# Designing a nanobody against glutaredoxin 2

The target is bacterial glutaredoxin 2: MKILYFKNDTCSVCKAIFPKIGNIAKQYDVNLEVIDVVKNPEVAGQKLIFTVPTIVFLEKGIELKRFSRNFSILEVQDFIERYNKIMSK

The starting nanobody, numbered sequentially along its chain: DVQLQESGGGLVQAGGSLRLSCAASGSISSFTVMGWWRQAPGKEREFVARIIGRRITDLADSVKGRFTISIDSAENTLALQMNRLKPEDTAVYYCFAFNSSDYWGQGTQVTVSS

Here is the predicted structure of the unmutated complex.
Amino acid sequence: MKILYFKNDTCSVCKAIFPKIGNIAKQYDVNLEVIDVVKNPEVAGQKLIFTVPTIVFLEKGIELKRFSRNFSILEVQDFIERYNKIMSK
Amino acid sequence: DVQLQESGGGLVQAGGSLRLSCAASGSISSFTVMGWWRQAPGKEREFVARIIGRRITDLADSVKGRFTISIDSAENTLALQMNRLKPEDTAVYYCFAFNSSDYWGQGTQVTVSS
């Protein structure tokens, strides 16, 4: 499973969430890719990223889930834990 | 509130085939994972097959090459095609779905006689 984290440098919510998503990625051994939407407009366009922060989960290149607008880091962590439990064994 | 209902279980001789279906009350396109687990008498519930992101299939080693999992979006159902059935496949088969919550069906009995 891979996490794409879409942000920009002027987003205060993005700055607040970044260390938390970084800790979650380390805790669950999940690959984290950070994408600045201003510096990478083509990637943001291909993924239809309209707001930041946006978190996208991939499995083998297939989008499983995204979090944008009105989400908490606890919801993101809960999704990872439940997904990993389902995928165990 | 999603409800899952299995059908297609029954009694079959070894080497035979069955097709299980799972009907969902909500759209199956909303689930991150759908699948089948089974429980034999006196054993823990075990993984059989799943579809991840509606595209990635994963099967337990004991059923690879014999079972196929699929989604029918038009019928809003998850299916399990079970071929070359063995007595060891005898169990209650449960439909499972996941998004932000876990959903389980009531189960359908599959009995494979020798």
């Amino acid at each position: 499973m891979k996490i794409l984290y879409f942000k920009n440098d002027t987003c205060s919510v993005c700055k607040a969430i970044f260390p938390k998503i970084g800790n979650i990625a380390k805790q669950y051994d999940v690959n984290l890719e950070v994408i600045d939407v201003v510096k990478n407009p083509e990637v943001a366009g291909q993924k239809l990223i309209f707001t930041v922060p946006t978190i996208v989960f991939l499995e083998k290149g297939i989008e499983l889930k995204r979090f944008s607008r009105n989400f908490s880091i606890l919801e993101v962590q809960d999704f990872i834990e439940r997904y990993n439990k389902i995928m165990s064994k | 509130d999603v409800q899952l209902q299995e059908s297609g279980g029954g009694l079959v001789q070894a080497g035979g085939s069955l097709r299980l279906s799972c009907a969902a009350s909500g759209s199956i396109s909303s689930f991150t994972v759908m699948g089948w687990w089974r429980q034999a008498p006196g054993k823990e519930r075990e993984f059989v097959a799943r579809i991840i992101g509606r595209r990635i299939t994963d099967l337990a080693d004991s059923v690879k090459g014999r079972f196929t999992i699929s989604i029918d979006s038009a019928e809003n159902t998850l299916a399990l095609q079970m071929n070359r059935l063995k007595p060891e496949d005898t169990a209650v088969y449960y439909c499972f779905a996941f998004n932000s919550s876990d959903y389980w069906g009531q189960g359908t009995q599959v009995t494979v006689s020798s």

All structures and binding outcomes here are computed predictions, not measurements.

## T32→I and R55→Q

With T32→I in CDR1 and R55→Q in CDR2, the nanobody is a better predicted binder. Isoleucine keeps threonine's contacts with the target's L64 and F79 and trades Y83 for K65, while Q55 rests against the target's I62 as arginine did. A nonpolar side chain plausibly suits the greasy L64/F79 patch, though either substitution could be responsible. This mutant becomes the baseline.

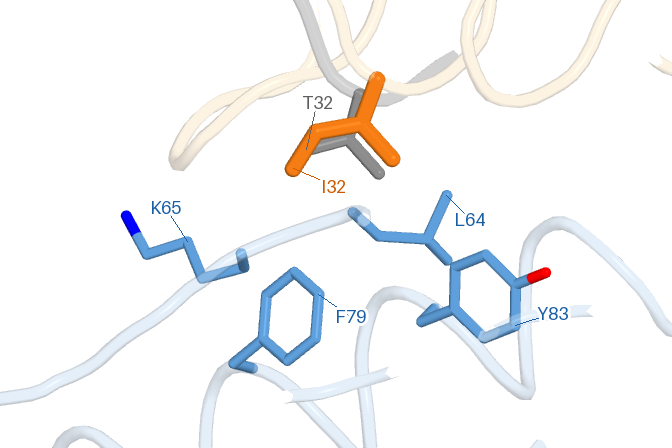
T32→I beside the target's L64, K65, F79 and Y83, with the old side chain gray, the new one orange and target residues blue. The close-ups each come from a single predicted structure, whose polar contacts are dashed; the discussion ignores those that don't recur across predictions.

## G53→A, Q55→R, F96→Y and S100→R

This mutant combines G53→A and Q55→R in CDR2 with F96→Y and S100→R in CDR3, and predicted affinity decreases. A53 only grazes the target, while R55 and Y96 keep their predecessors' partners. R100 loses serine's backbone hydrogen bond to the target's R82 and brings positive charge near that arginine, one possible cause. The baseline stays.

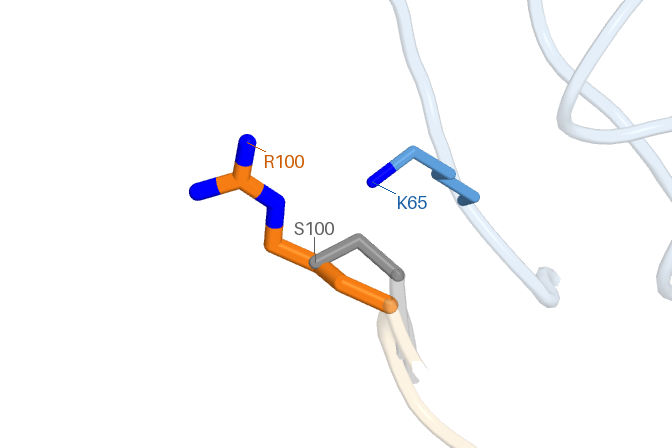
S100→R with the target's K65.

## S100→D

S100→D alone leaves predicted binding about the same. Aspartate keeps the backbone hydrogen bond to the target's R82 and adds a salt bridge to K65, while the binder's V33 loses touch with Y83. Exposed salt bridges often earn little, because both charges must shed water. The substitution is not adopted.

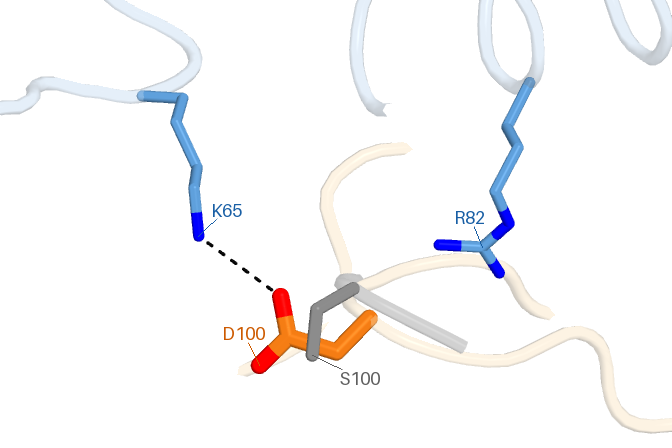
S100→D with the target's K65 and R82.

## N99→I

The modelled interaction gets weaker with N99→I in CDR3, so the baseline stands. Neither side chain touches the target consistently. The binder's I32 shifts from the target's K65 to Y83, but the contacts offer no clear explanation.

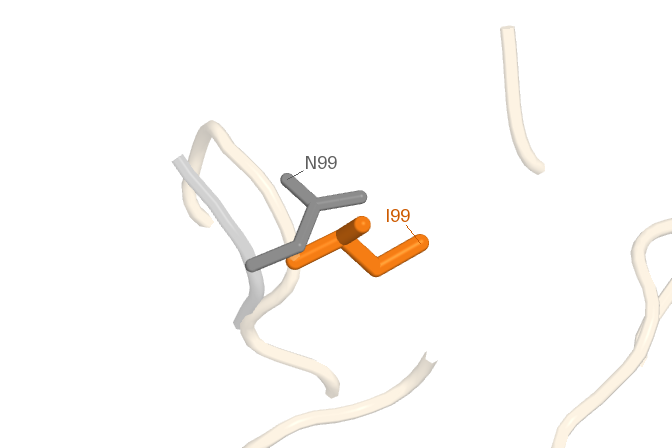
N99→I, with no target residue close enough to draw.

## V33→R, I52→T, D58→E and L59→V

Combining V33→R in CDR1 with I52→T, D58→E and L59→V in CDR2 gives a far poorer predicted binder, which is dropped. No reliable complex emerges. In the baseline, V33 lies against the target's Y83 and I86, I52 against E59, L64 and M87, and D58 pairs with K89. Putting charged and polar groups into mostly hydrophobic packing is a plausible cause.

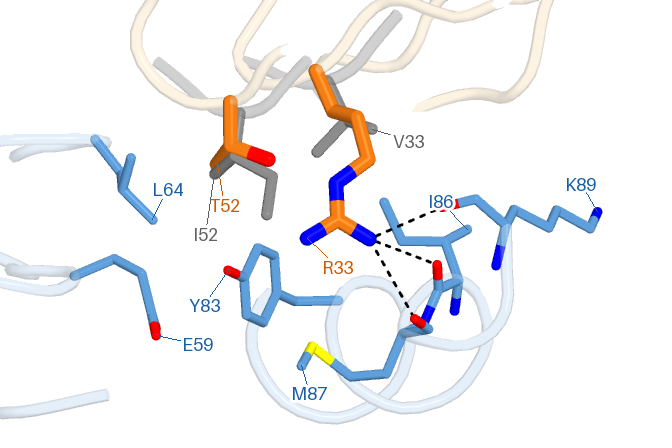
V33→R and I52→T with the target's E59, L64, Y83, I86, M87 and K89.

## F98→R and S101→Y

The CDR3 pair F98→R and S101→Y is predicted to bind far worse and is discarded. The mutant cannot be placed on the target with confidence. S101 only brushed the target's R82, but F98 covered F79, R82, Y83 and I86 along a helix. Replacing that ring with a positive charge beside R82 is the likelier culprit.

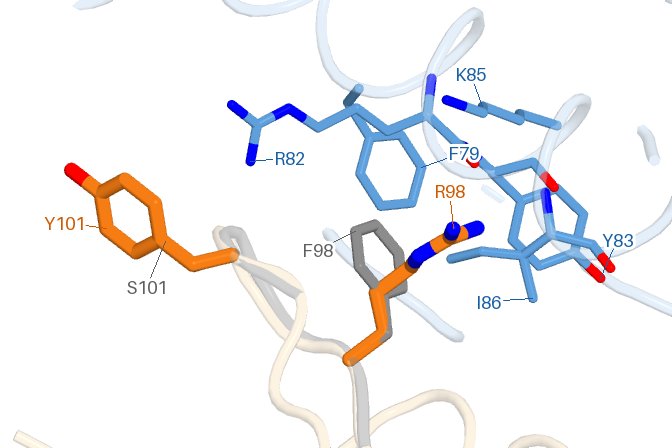
F98→R and S101→Y laid onto the earlier design's pose, with the target's F79, R82, Y83, K85 and I86.

## G53→V

Predicted affinity increases with G53→V in CDR2. Glycine hardly reached I62 and L64 on the target's strand, whereas valine nestles against both, although the binder's I52 gives up L64. The small hydrophobic side chain appears to fill vacant space. This mutant is the new baseline.

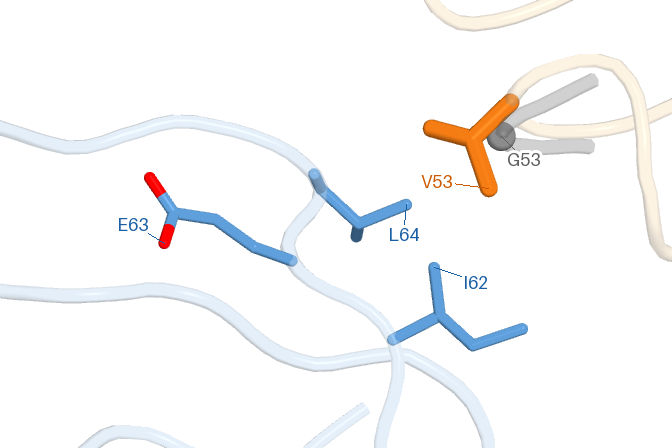
G53→V with the target's I62, E63 and L64.

## S100→D alongside V53

On this baseline, S100→D again makes little difference to predicted affinity and is left out. The salt bridge to the target's K65 reappears, the backbone bond to R82 persists, and the binder's F98 gains contact with Y83. Extra contacts need not add up to stronger predicted binding.

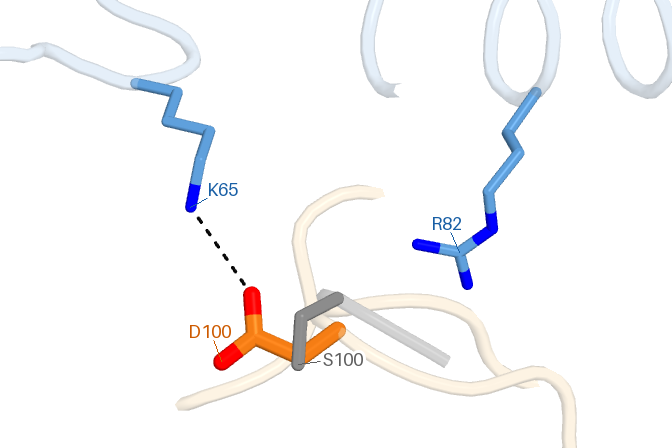
S100→D beside the target's K65 and R82.

## V33→N

V33→N makes the modelled interaction much weaker and is not kept. Valine touched the target's Y83 and I86, but asparagine retains only I86, and a new contact between the binder's W37 and the target's K89 does not compensate. A polar amide is probably costly to bury against this hydrophobic helix face.

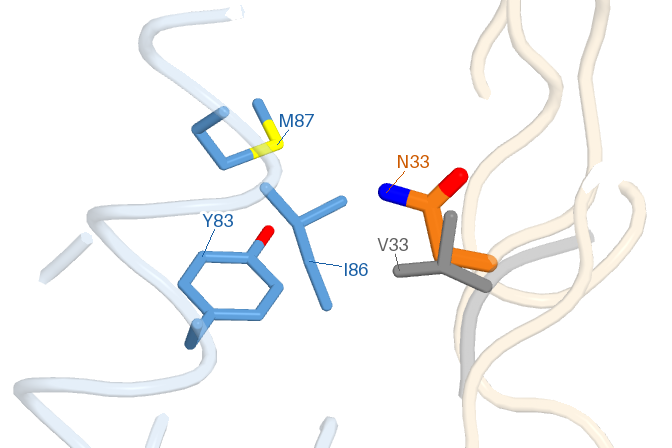
V33→N with the target's Y83, I86 and M87.

## V53→R and D102→E

With V53→R in CDR2 and D102→E in CDR3, predicted binding is roughly unchanged. Arginine still lies along the target's I62 and L64 and adds a hydrogen bond to the L64 backbone. Where D102 made only glancing contacts, the longer glutamate pairs with the target's K85 and leans on I86. The binder's V33 loses Y83 as F98 gains it. The baseline is retained.

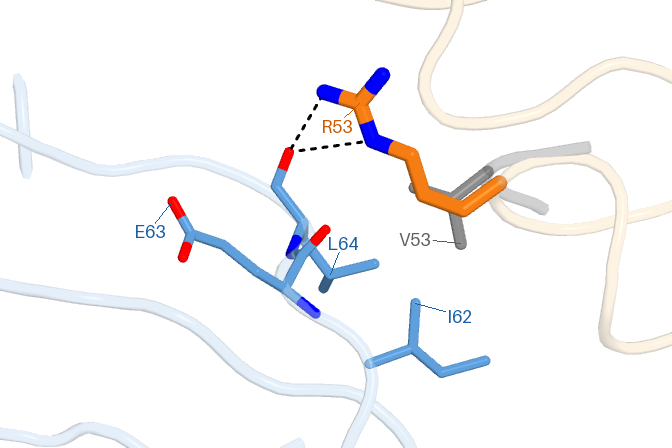
V53→R with the target's I62, E63 and L64.

## D102→P

The D102→P mutant is a much poorer predicted binder and is set aside. Aspartate only skimmed the target's R82 and I86, yet with proline, which makes no lasting contact, the nanobody docks differently. Proline restricts the backbone and lacks an amide hydrogen, so it may distort CDR3.

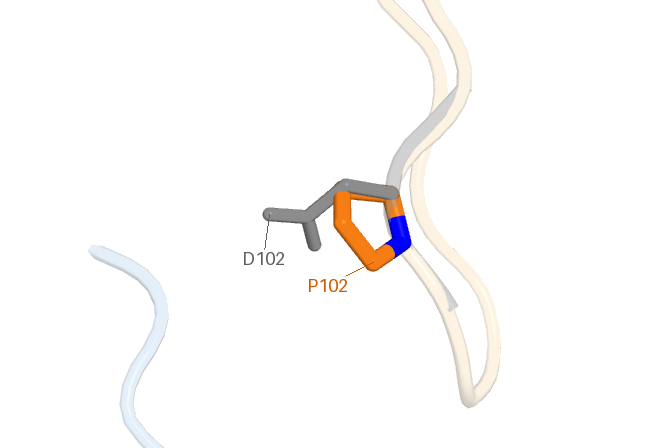
D102→P, with the old binder laid onto the new pose and no target residue close enough to draw.

## F98→I and D102→P

Pairing F98→I with D102→P also sharply decreases predicted affinity, and neither is kept. The binding orientation changes again: F98 sat on the target's F79, R82 and I86, while I98 meets I62 and P102 has no stable partner. Since proline alone does similar damage, isoleucine's own effect is unclear.

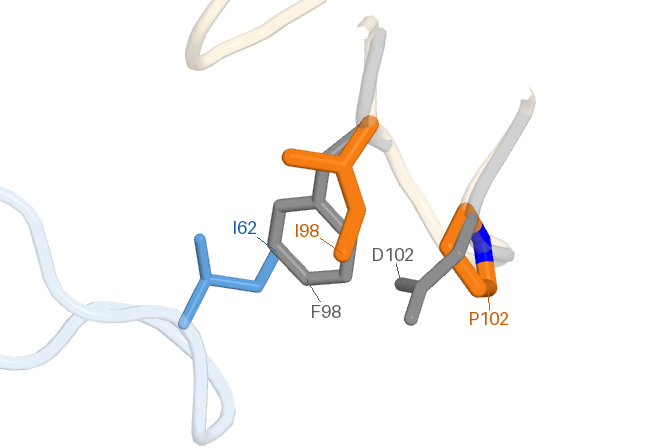
F98→I and D102→P, with the old binder laid onto the new pose, beside the target's I62.

## R50→K, F96→L, F98→Y and S100→D

A mutant carrying R50→K in CDR2 and F96→L, F98→Y and S100→D in CDR3 is predicted to bind far worse. Lysine still touches the target's M87 but loses arginine's hydrogen bonds to the I86 and M87 backbone. L96 stays on I86, Y98 trades F79 for Y83, and D100 pairs with K65. Because S100→D was neutral alone, suspicion falls on the other three, perhaps the lost hydrogen bonds especially. The baseline holds.

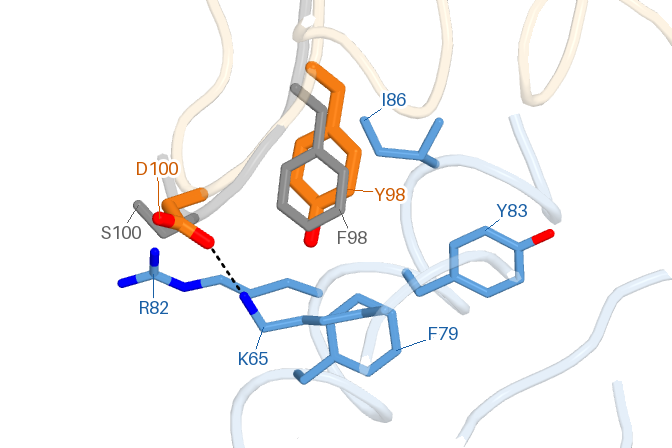
F98→Y and S100→D with the target's K65, F79, R82, Y83 and I86.

## V53→I

V53→I weakens the modelled interaction, so valine stays. Both side chains sit against the target's I62 and L64, and the contacts do not explain the difference. Size alone is an unlikely reason, since the longer arginine was accommodated alongside E102.

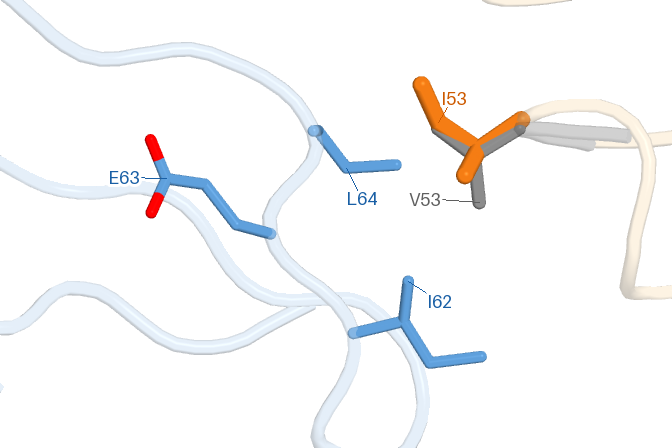
V53→I with the target's I62, E63 and L64.

## V33→L, I52→W, D58→Q and D102→E

Predicted affinity falls steeply with V33→L, I52→W, D58→Q and D102→E together, and the baseline is unchanged. There is no trustworthy model of the complex. Leucine and the bulky tryptophan may crowd the target's Y83, I86 and M87, where V33 and I52 fitted, and glutamine cannot reproduce D58's salt bridge to the target's K89.

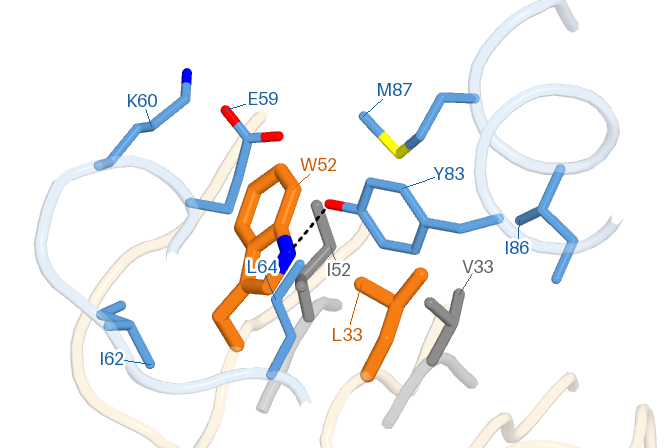
I52→W and V33→L with the target's I62, L64, Y83, I86 and M87.

## I28→V, V33→I, V53→R and S100→D

With I28→V and V33→I in CDR1, plus V53→R and S100→D, the nanobody is predicted to bind better. Position 28 stays out of regular contact. I33 keeps the target's Y83 and I86, R53 adds its hydrogen bond to the L64 backbone, and D100 pairs with K65. The last two appeared earlier without a gain, so I33's slightly larger hydrophobic surface may matter, but nothing isolates it. All four enter the baseline.

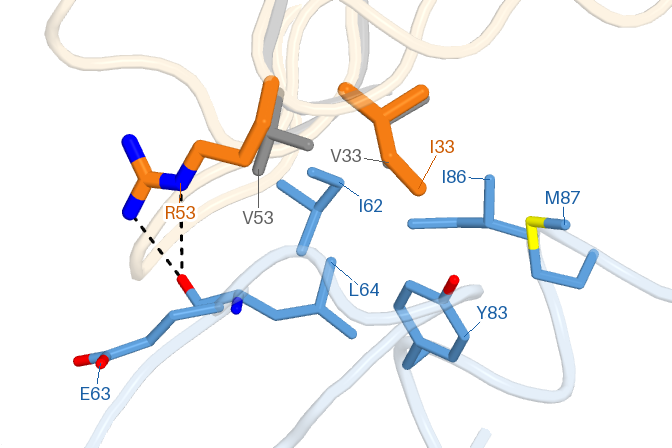
V53→R and V33→I with the target's I62, L64, Y83, I86 and M87.

## I32→M, R53→L, Q55→V and D102→Q

Introducing I32→M, R53→L, Q55→V and D102→Q yields a far poorer predicted binder, which is not carried forward. M32 adds contact with the target's Y83, and V55 stays on I62. However, L53 cannot hydrogen-bond to the L64 backbone, and Q102 loses the salt bridge that D102 makes to R82 in this baseline. The binder's F98 also leaves F79, and W37 leaves I86. These losses may together outweigh the new packing.

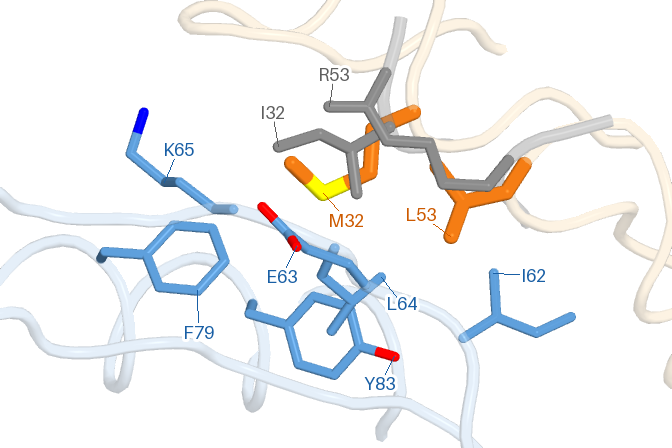
I32→M and R53→L with the target's I62, L64, K65, F79 and Y83.

## I56→Y, F96→Y, F98→P and N99→R

The modelled interaction gets far weaker with I56→Y in CDR2 and F96→Y, F98→P and N99→R in CDR3, leaving the baseline in place. I56 spanned the target's E59, K60 and I62, but tyrosine keeps only K60. P98 loses F79 and R82, Y96 scarcely reaches I86, and R99 merely brushes R82. Thinner packing on both strand and helix is the likely explanation.

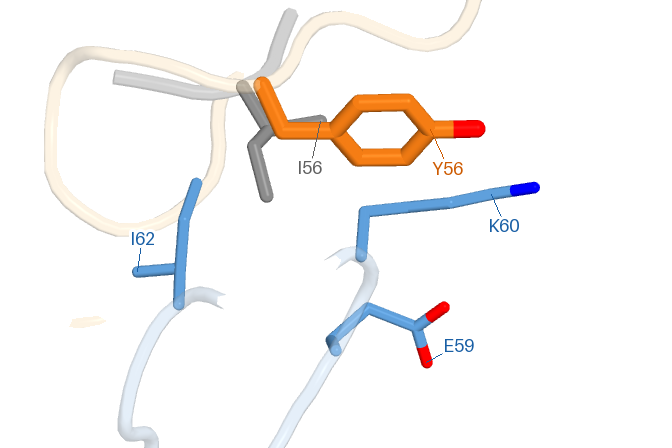
I56→Y with the target's E59, K60 and I62.

## What the predictions favor

The best design carries I28→V, T32→I, V33→I, G53→R, R55→Q and S100→D. It is predicted to bind far better than the starting nanobody, with a confidently modelled interface.

Its sequence is: DVQLQESGGGLVQAGGSLRLSCAASGSVSSFIIMGWWRQAPGKEREFVARIIRRQITDLADSVKGRFTISIDSAENTLALQMNRLKPEDTAVYYCFAFNDSDYWGQGTQVTVSS

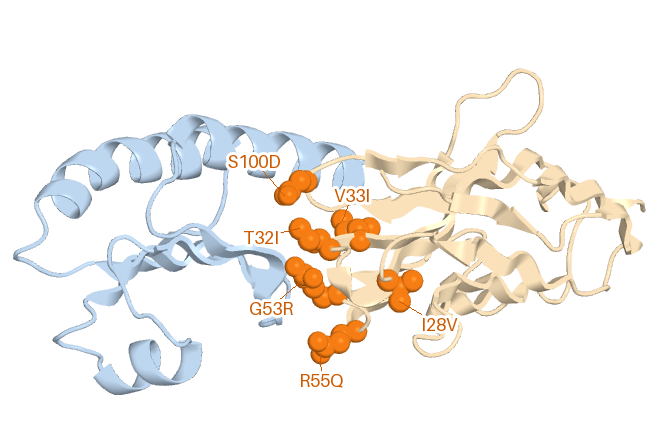
The final complex, with the target pale blue, the binder pale orange and side chains that differ from the start as orange spheres.

The predictions favor hydrophobic coverage of the target's helix at F79, Y83, I86 and M87. The binder supplies this with isoleucines at 32, 33 and 52 and phenylalanines at 96 and 98, helped by framework residues W37 and F47 at the target's K89. Along the target's strand, binder position 53 suits valine or arginine against I62 and L64, and I56 covers E59, K60 and I62.

Polar contacts surround this core. The binder's R50 and R53 hydrogen-bond to the target's backbone, while D100 and D102 pair with the target's K65 and R82, although D100 brings no predicted gain alone.

The clearest things to avoid are asparagine at binder position 33 and proline at 102, with smaller predicted penalties for isoleucine at 53 or 99. Replacing the binder's R50, I52 or F98 also looks risky, though those substitutions only appeared alongside others.